The target is a WXG100 family type VII secretion target from Glycomyces.

Target sequence: MASTAEIKAQIQSAIEQVNEAAASLGNAQSQTDTAIGTGAGATQETSSSLPGEALGQWQQAKERLEEALNLYQAGAETFEQYINTI

Starting nanobody, numbered sequentially along the chain: EVQLQASGGGLVQAGGSLRLSCAASGRTSGIFNTAWFRQAPGKEREFVTAISRYTGTTSYTDSVKGRFTISRDNAKNTVYLEMNSLKPEDTAVYYCATSVLVSILRARSPSGIDYWGQGTQVTVSS

Every structure and binding verdict here is a prediction from a modelled interface, not a measurement.

Round 1 tries Y54K in the binder's CDR2, where the tyrosine lies against target E66, L69 and N70 and hydrogen-bonds through its backbone to N70 and Q73. The predicted effect is weaker binding, so the starting design remains the baseline. The lysine covers similar ground and adds a salt bridge to E66, but the backbone bond to N70 is gone. An exposed charge pair is probably poor compensation for a broad aromatic face.

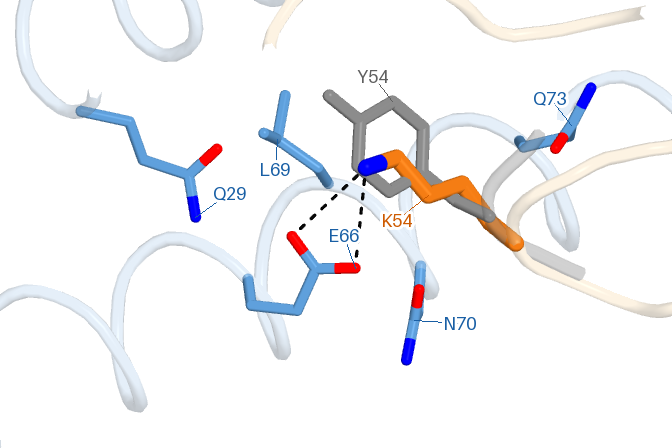
Y54K near target E66, L69, N70 and Q73, with the old side chain in gray, the new one in orange and target residues in blue. Dashes in these pictures mark polar contacts in a single prediction; a bond that most other predictions lack is treated as absent in the text.

Round 2 is S29I in CDR1, at a serine that rests on target G26. The modelled interface comes out far worse than the baseline's. The variant has no reliable docked position, so there are no new contacts to read. Glycine lets a partner come very close to the helix, and a branched isoleucine may not fit that approach.

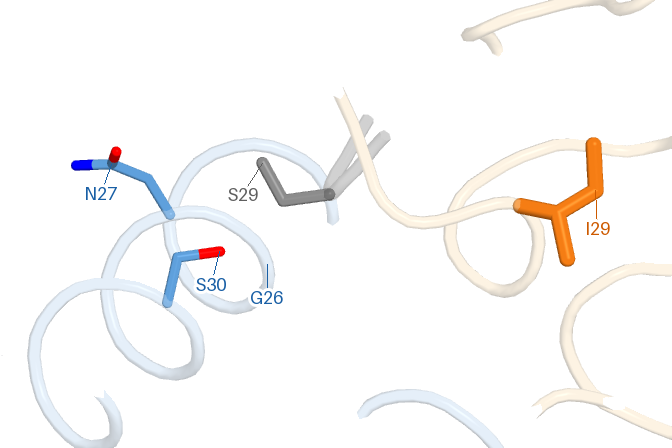
S29I laid onto the earlier design's pose, near target G26, N27 and S30.

Round 3 makes T55G in CDR2. The threonine sits against target Q73, A74 and E77 and hydrogen-bonds to E77. Relative to the baseline, predicted binding deteriorates. Glycine only grazes E77, and binder Y54 loses its backbone bond to target N70. Removing the side chain costs both packing and a hydroxyl, and may loosen the loop too.

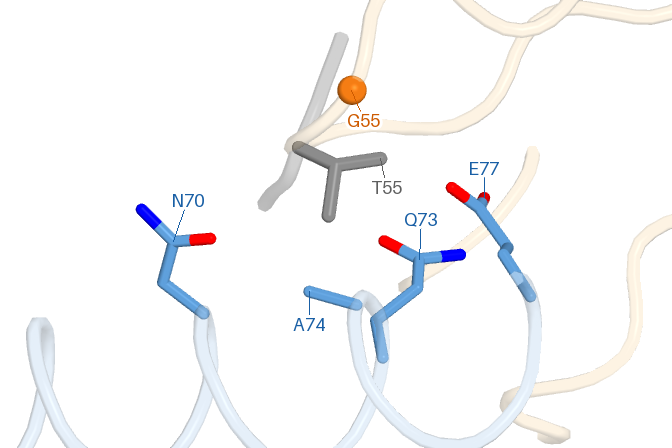
T55G beside target N70, Q73, A74 and E77.

Round 4 tests V100S in CDR3, where the valine has no consistent contact with the target. The computed call is a gain, and V100S joins the baseline. Residue 100 now hydrogen-bonds to target N19 through its backbone. Since the serine hydroxyl is not the partner, the benefit may come from letting the main chain settle differently.

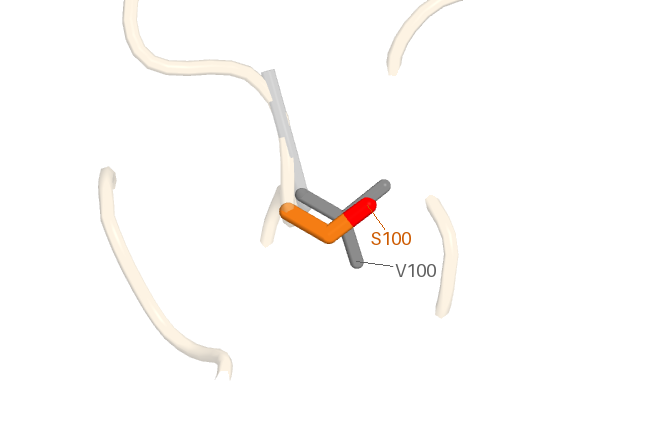
V100S, with no target residue close enough to be drawn.

Round 5 brings R53K in CDR2, at an arginine that just brushes target Q73. No net effect on binding is predicted, and the baseline keeps its arginine. Lysine is equally marginal against Q73, which fits a charge-preserving swap at a position doing little interface work.

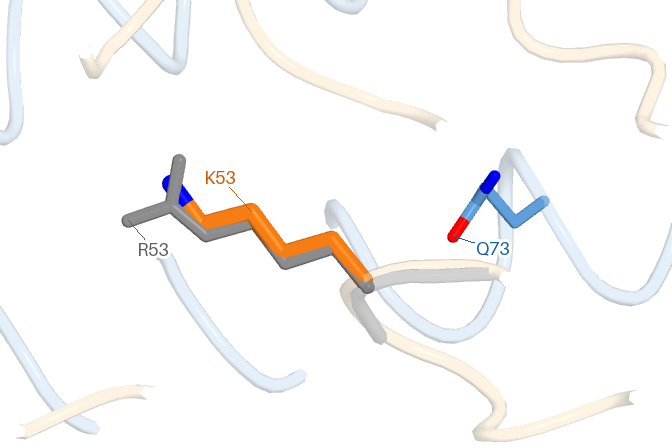
R53K next to target Q73.

Round 6 combines N33I+V102I. In the current baseline, CDR1's N33 hardly reaches target Q73, while CDR3's V102 leans on target N19 and Q73 and forms backbone bonds to both. The pair likely gives a better modelled interface, and both mutations are carried forward. I33 stays peripheral. I102 gives up the Q73 contacts, keeps its bond to N19 and nestles against I15, V18, N19 and A76. Binder S52 also takes up contact with Q73 as Y54 lets go. Fuller coverage of a hydrophobic patch is a plausible explanation, but neither mutation is tested alone, so the credit cannot be assigned.

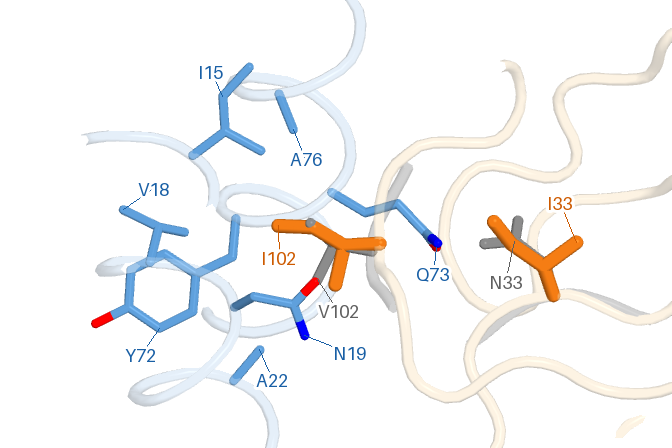
N33I+V102I, with target I15, V18, N19, A22, Y72, Q73 and A76.

Round 7 pairs S29D+S52M. Binder S29 touches target G26, and S52, in CDR2, touches Q73 and hydrogen-bonds to E77. Predicted binding declines, so neither is kept. D29 contacts G26 and S30, while M52 lies on Q73 and E77 without the hydrogen bond. Binder Y54, T55 and I102 all gain contacts with Q73. The missing hydroxyl at 52 could be responsible, as could an added negative charge facing an acidic target.

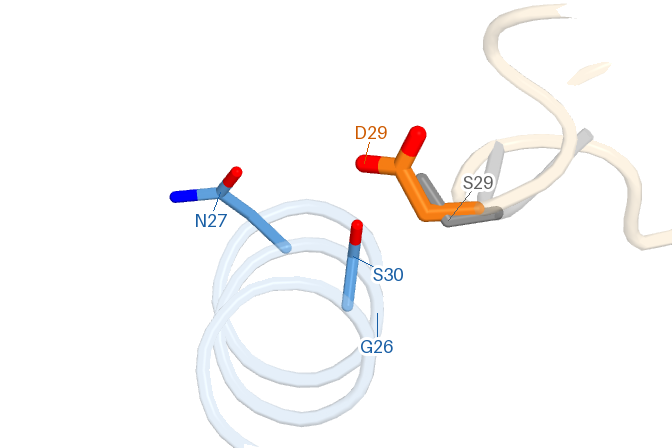
The S29D half of the pair, near target G26, N27 and S30.

Round 8 tries T55I, replacing the threonine that contacts target Q73 and A74 and hydrogen-bonds to E77. The prediction is a large loss. Isoleucine extends the packing to N70 and makes a backbone bond to Q73, but it cannot hydrogen-bond to E77. Binder S52 loses its own bond to E77, and I102 comes away from target I15. Together with T55G, this suggests the site needs a hydroxyl more than extra bulk.

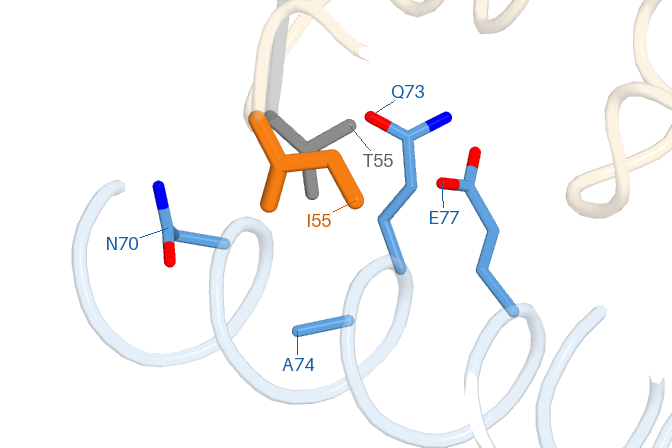
T55I among target N70, Q73, A74 and E77.

Round 9 is F32Y in CDR1. The phenylalanine covers target A22, A23 and L69, with a backbone bond to Q73. Binding is predicted to suffer, and the baseline stands. Tyrosine keeps the Q73 bond and adds a hydrogen bond to the backbone of A22, but it no longer rests on A23 or L69. Accommodating the hydroxyl seems to pull the ring off its nonpolar seat.

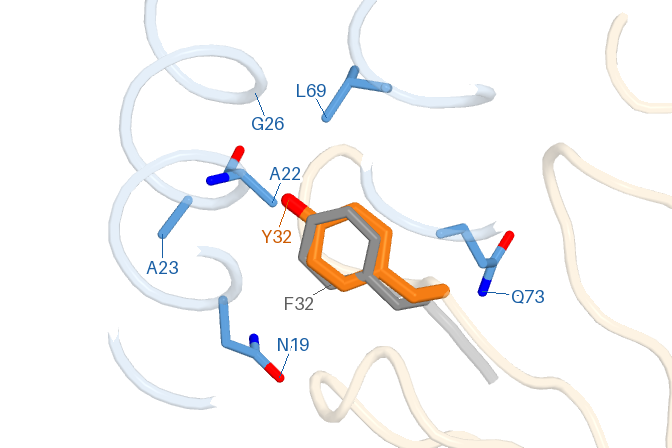
F32Y with target A22, A23, L69 and Q73.

Round 10 makes I102P, at the isoleucine that lies against target I15, V18, N19 and A76 and bonds to N19 through its backbone. This interface is computed to be much worse than the baseline's. Proline touches N19, Q73 and A76, but the I15 and V18 contacts and the hydrogen bond disappear, and binder F32 slips off target A23. Proline is short, has no backbone NH and restricts the loop, any of which could contribute.

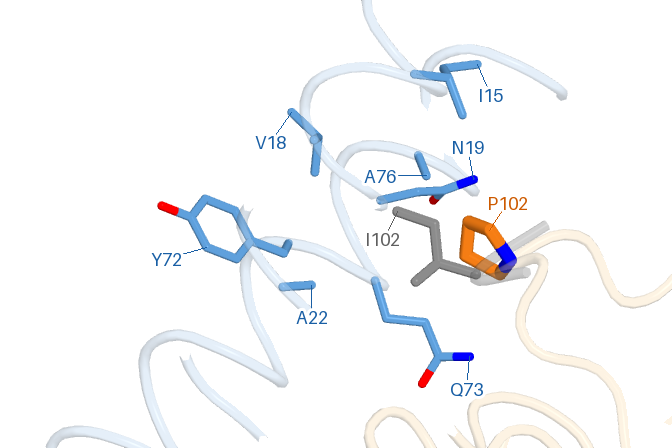
I102P facing target I15, V18, N19, Q73 and A76.

Round 11 tests S29L+F32R in CDR1, where the serine meets target G26 and the phenylalanine sits on A22, A23 and L69. Against the baseline, modelled binding falls sharply. L29 shifts to Q29 and S30 of the target. R32 behaves like the tyrosine, bonding to the backbone of A22 while leaving A23 and L69, and binder S100 loses its bond to target N19. Both positions have already resisted similar changes, so either could be to blame.

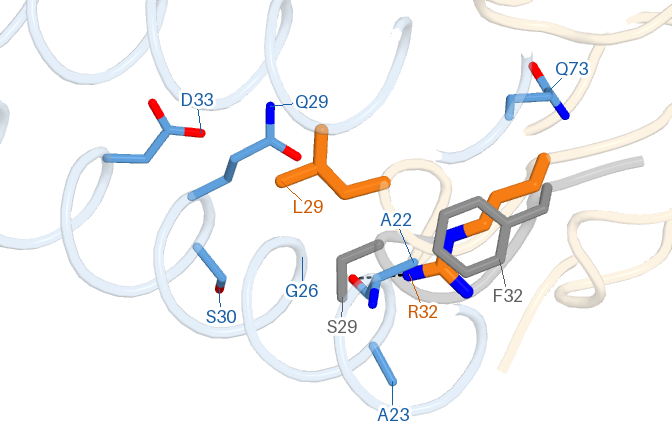
S29L+F32R near target A22, A23, G26, Q29, S30 and Q73.

Round 12 combines T55I+L101D. Binder T55 bonds to target E77 and contacts Q73 and A74, while L101 in CDR3 only skims N19. The computed verdict is a large loss, and no dependable binding pose emerges. T55I is already predicted to be very damaging alone, so this says little about aspartate at 101.

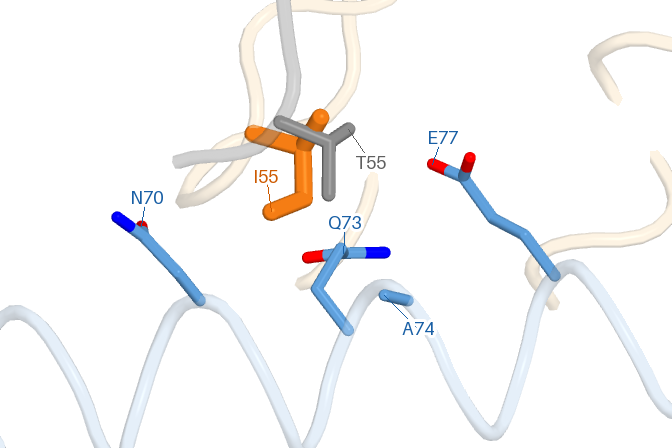
The T55I half of the pair, with target N70, Q73, A74 and E77.

Round 13 pairs T55N+I104R, changing that same E77-bonded threonine and a CDR3 isoleucine at the fringe of target E80. A severe impairment of binding is predicted. Again the model cannot place the binder with confidence. Asparagine may not reproduce threonine's geometry, or arginine may disturb CDR3, and the round cannot separate the two.

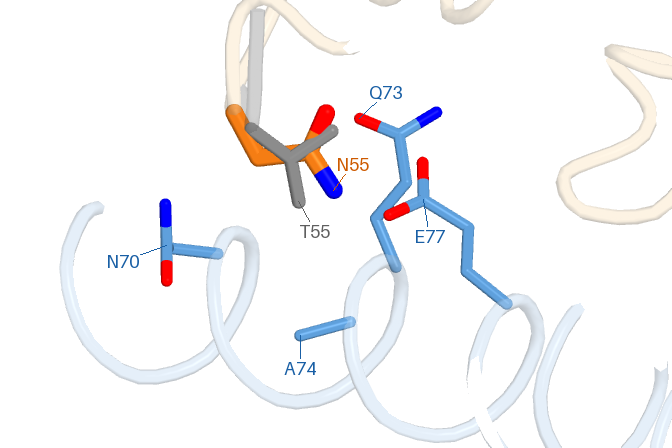
T55N laid onto the earlier design's pose, near target N70, Q73, A74 and E77.

Round 14 tries I102T, returning to the isoleucine that covers target I15, V18, N19 and A76. The modelled interface is far poorer than the baseline's. Threonine makes backbone bonds to N19 and Q73 and a side-chain bond to N19, yet it loses I15, V18 and A76. Read alongside proline, this suggests that hydrophobic reach matters here and that extra hydrogen bonds cannot replace it.

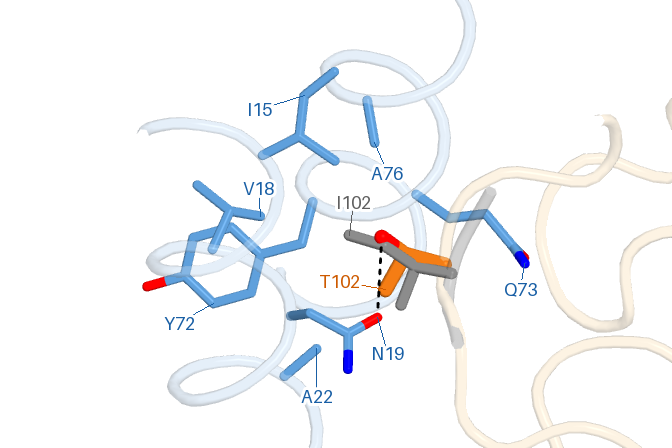
I102T among target I15, V18, N19, Q73 and A76.

Round 15 is S100Y, at the serine whose backbone bonds to target N19. Predicted binding is essentially unchanged, and serine stays. Tyrosine keeps the same bond, while binder I102 trades target I15 and V18 for Y72 and Q73. So the gain in round 4 is unlikely to be about small size. Serine and tyrosine both lack valine's beta branch, which may be what permits the backbone contact.

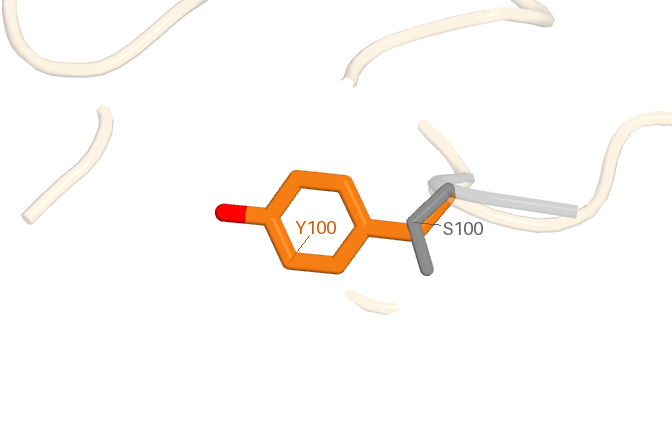
S100Y, with no target residue near enough to be drawn.

Round 16 makes S52R, replacing the serine that touches target Q73 and hydrogen-bonds to E77. The predicted result is a loss. Arginine lies across Q73 and E77 and reaches E80 for a salt bridge, but the E77 hydrogen bond goes, and binder T55 loses its hold on E77 as well. The long side chain apparently disrupts a compact hydroxyl cluster worth more than the new charge pair.

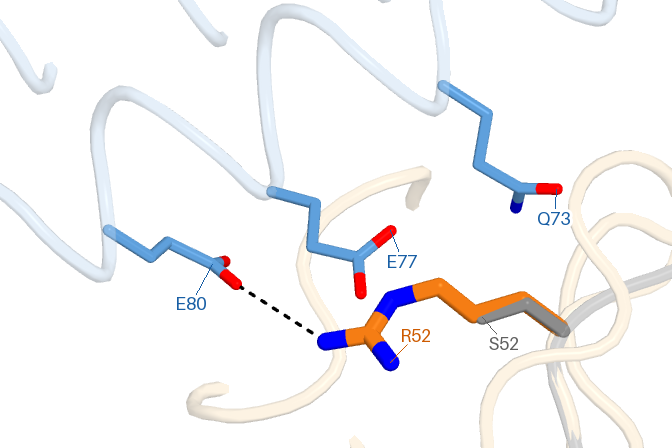
S52R with target Q73, E77 and E80.

Round 17 tests S103T in CDR3, where the serine hydrogen-bonds to target E80. Binding is predicted to strengthen, and T103 enters the baseline. Threonine preserves the bond and adds packing against A76, E77 and E80. Binder I102 exchanges target I15 for Y72 and Q73, and T55 gains a backbone bond to Q73. The extra methyl group probably fills space without sacrificing the hydroxyl.

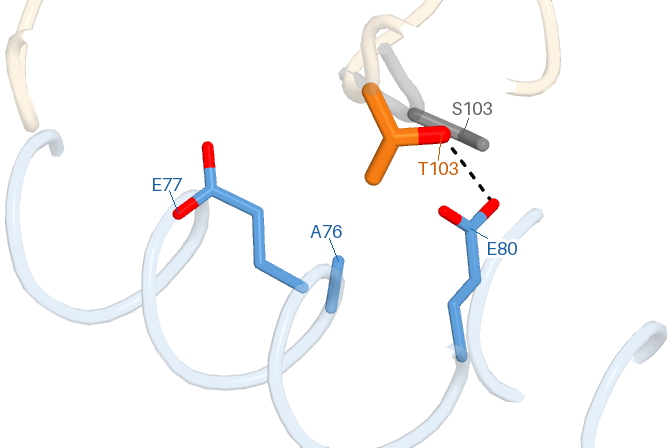
S103T beside target A76, E77 and E80.

Round 18 tries F32Y on this updated baseline, where the phenylalanine still covers target A22, A23 and L69. The modelled interface is likely worse, so F32 stays. Tyrosine bonds to the backbones of A22 and A23 but stops packing against A23 and L69. Binder S29 also loses a hydrogen bond to target N27, and I102 leaves V18 and Y72. As in round 9, polar contacts seem a poor trade for the ring's nonpolar fit.

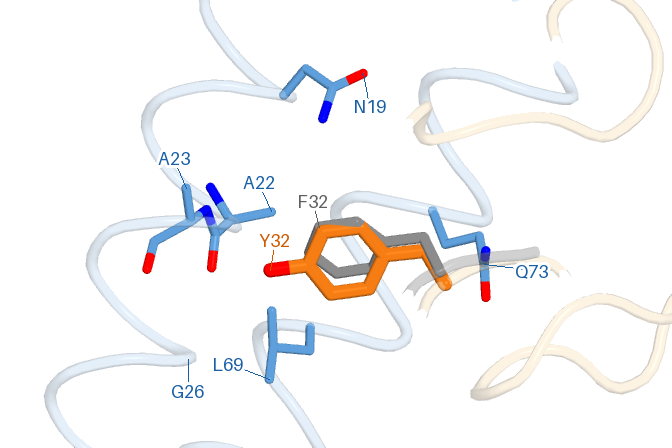
F32Y near target N19, A22, A23, L69 and Q73.

The best design overall carries N33I+V100S+V102I+S103T. It is predicted to bind far better than the starting nanobody, with a confidently modelled interface.

Final sequence: EVQLQASGGGLVQAGGSLRLSCAASGRTSGIFITAWFRQAPGKEREFVTAISRYTGTTSYTDSVKGRFTISRDNAKNTVYLEMNSLKPEDTAVYYCATSSLITILRARSPSGIDYWGQGTQVTVSS

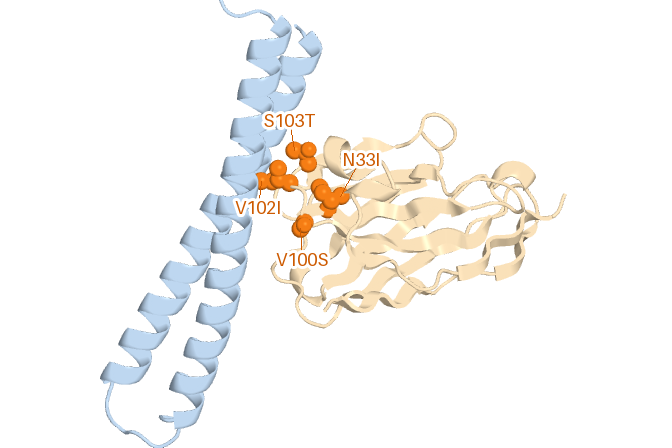
The whole final complex, with the target in pale blue, the binder in pale orange and side chains that differ from the start as orange spheres.

For this helical face of the target, the predictions favor nonpolar packing flanked by short hydrogen-bonding side chains. On the binder, that means phenylalanine at 32 over target A22, A23 and L69, tyrosine at 54 along E66, L69 and N70, and isoleucine at 102 against V18, Y72 and A76. The target's glutamates are best met by small hydroxyl residues: binder S52, T55 and T57 at E77, and T103 at E80. Binder L105 and R106 also contact E80, although they, like T57, are never varied.

Target N19 and Q73 anchor the binder's backbone, with N19 bonded to positions 100 and 102, and Q73 to 32, 54, 55 and 102. Position 29 looks best left as a small serine near target G26 and N27, while 53 tolerates lysine and 100 takes serine or tyrosine.

The predictions argue against bulk at 29 or 52, a polar tip at 32, giving up the threonine at 55, and proline or threonine at 102. They also discourage chasing salt bridges with lysine at 54 or arginine at 52, since both form their charge pair and are still expected to bind less well.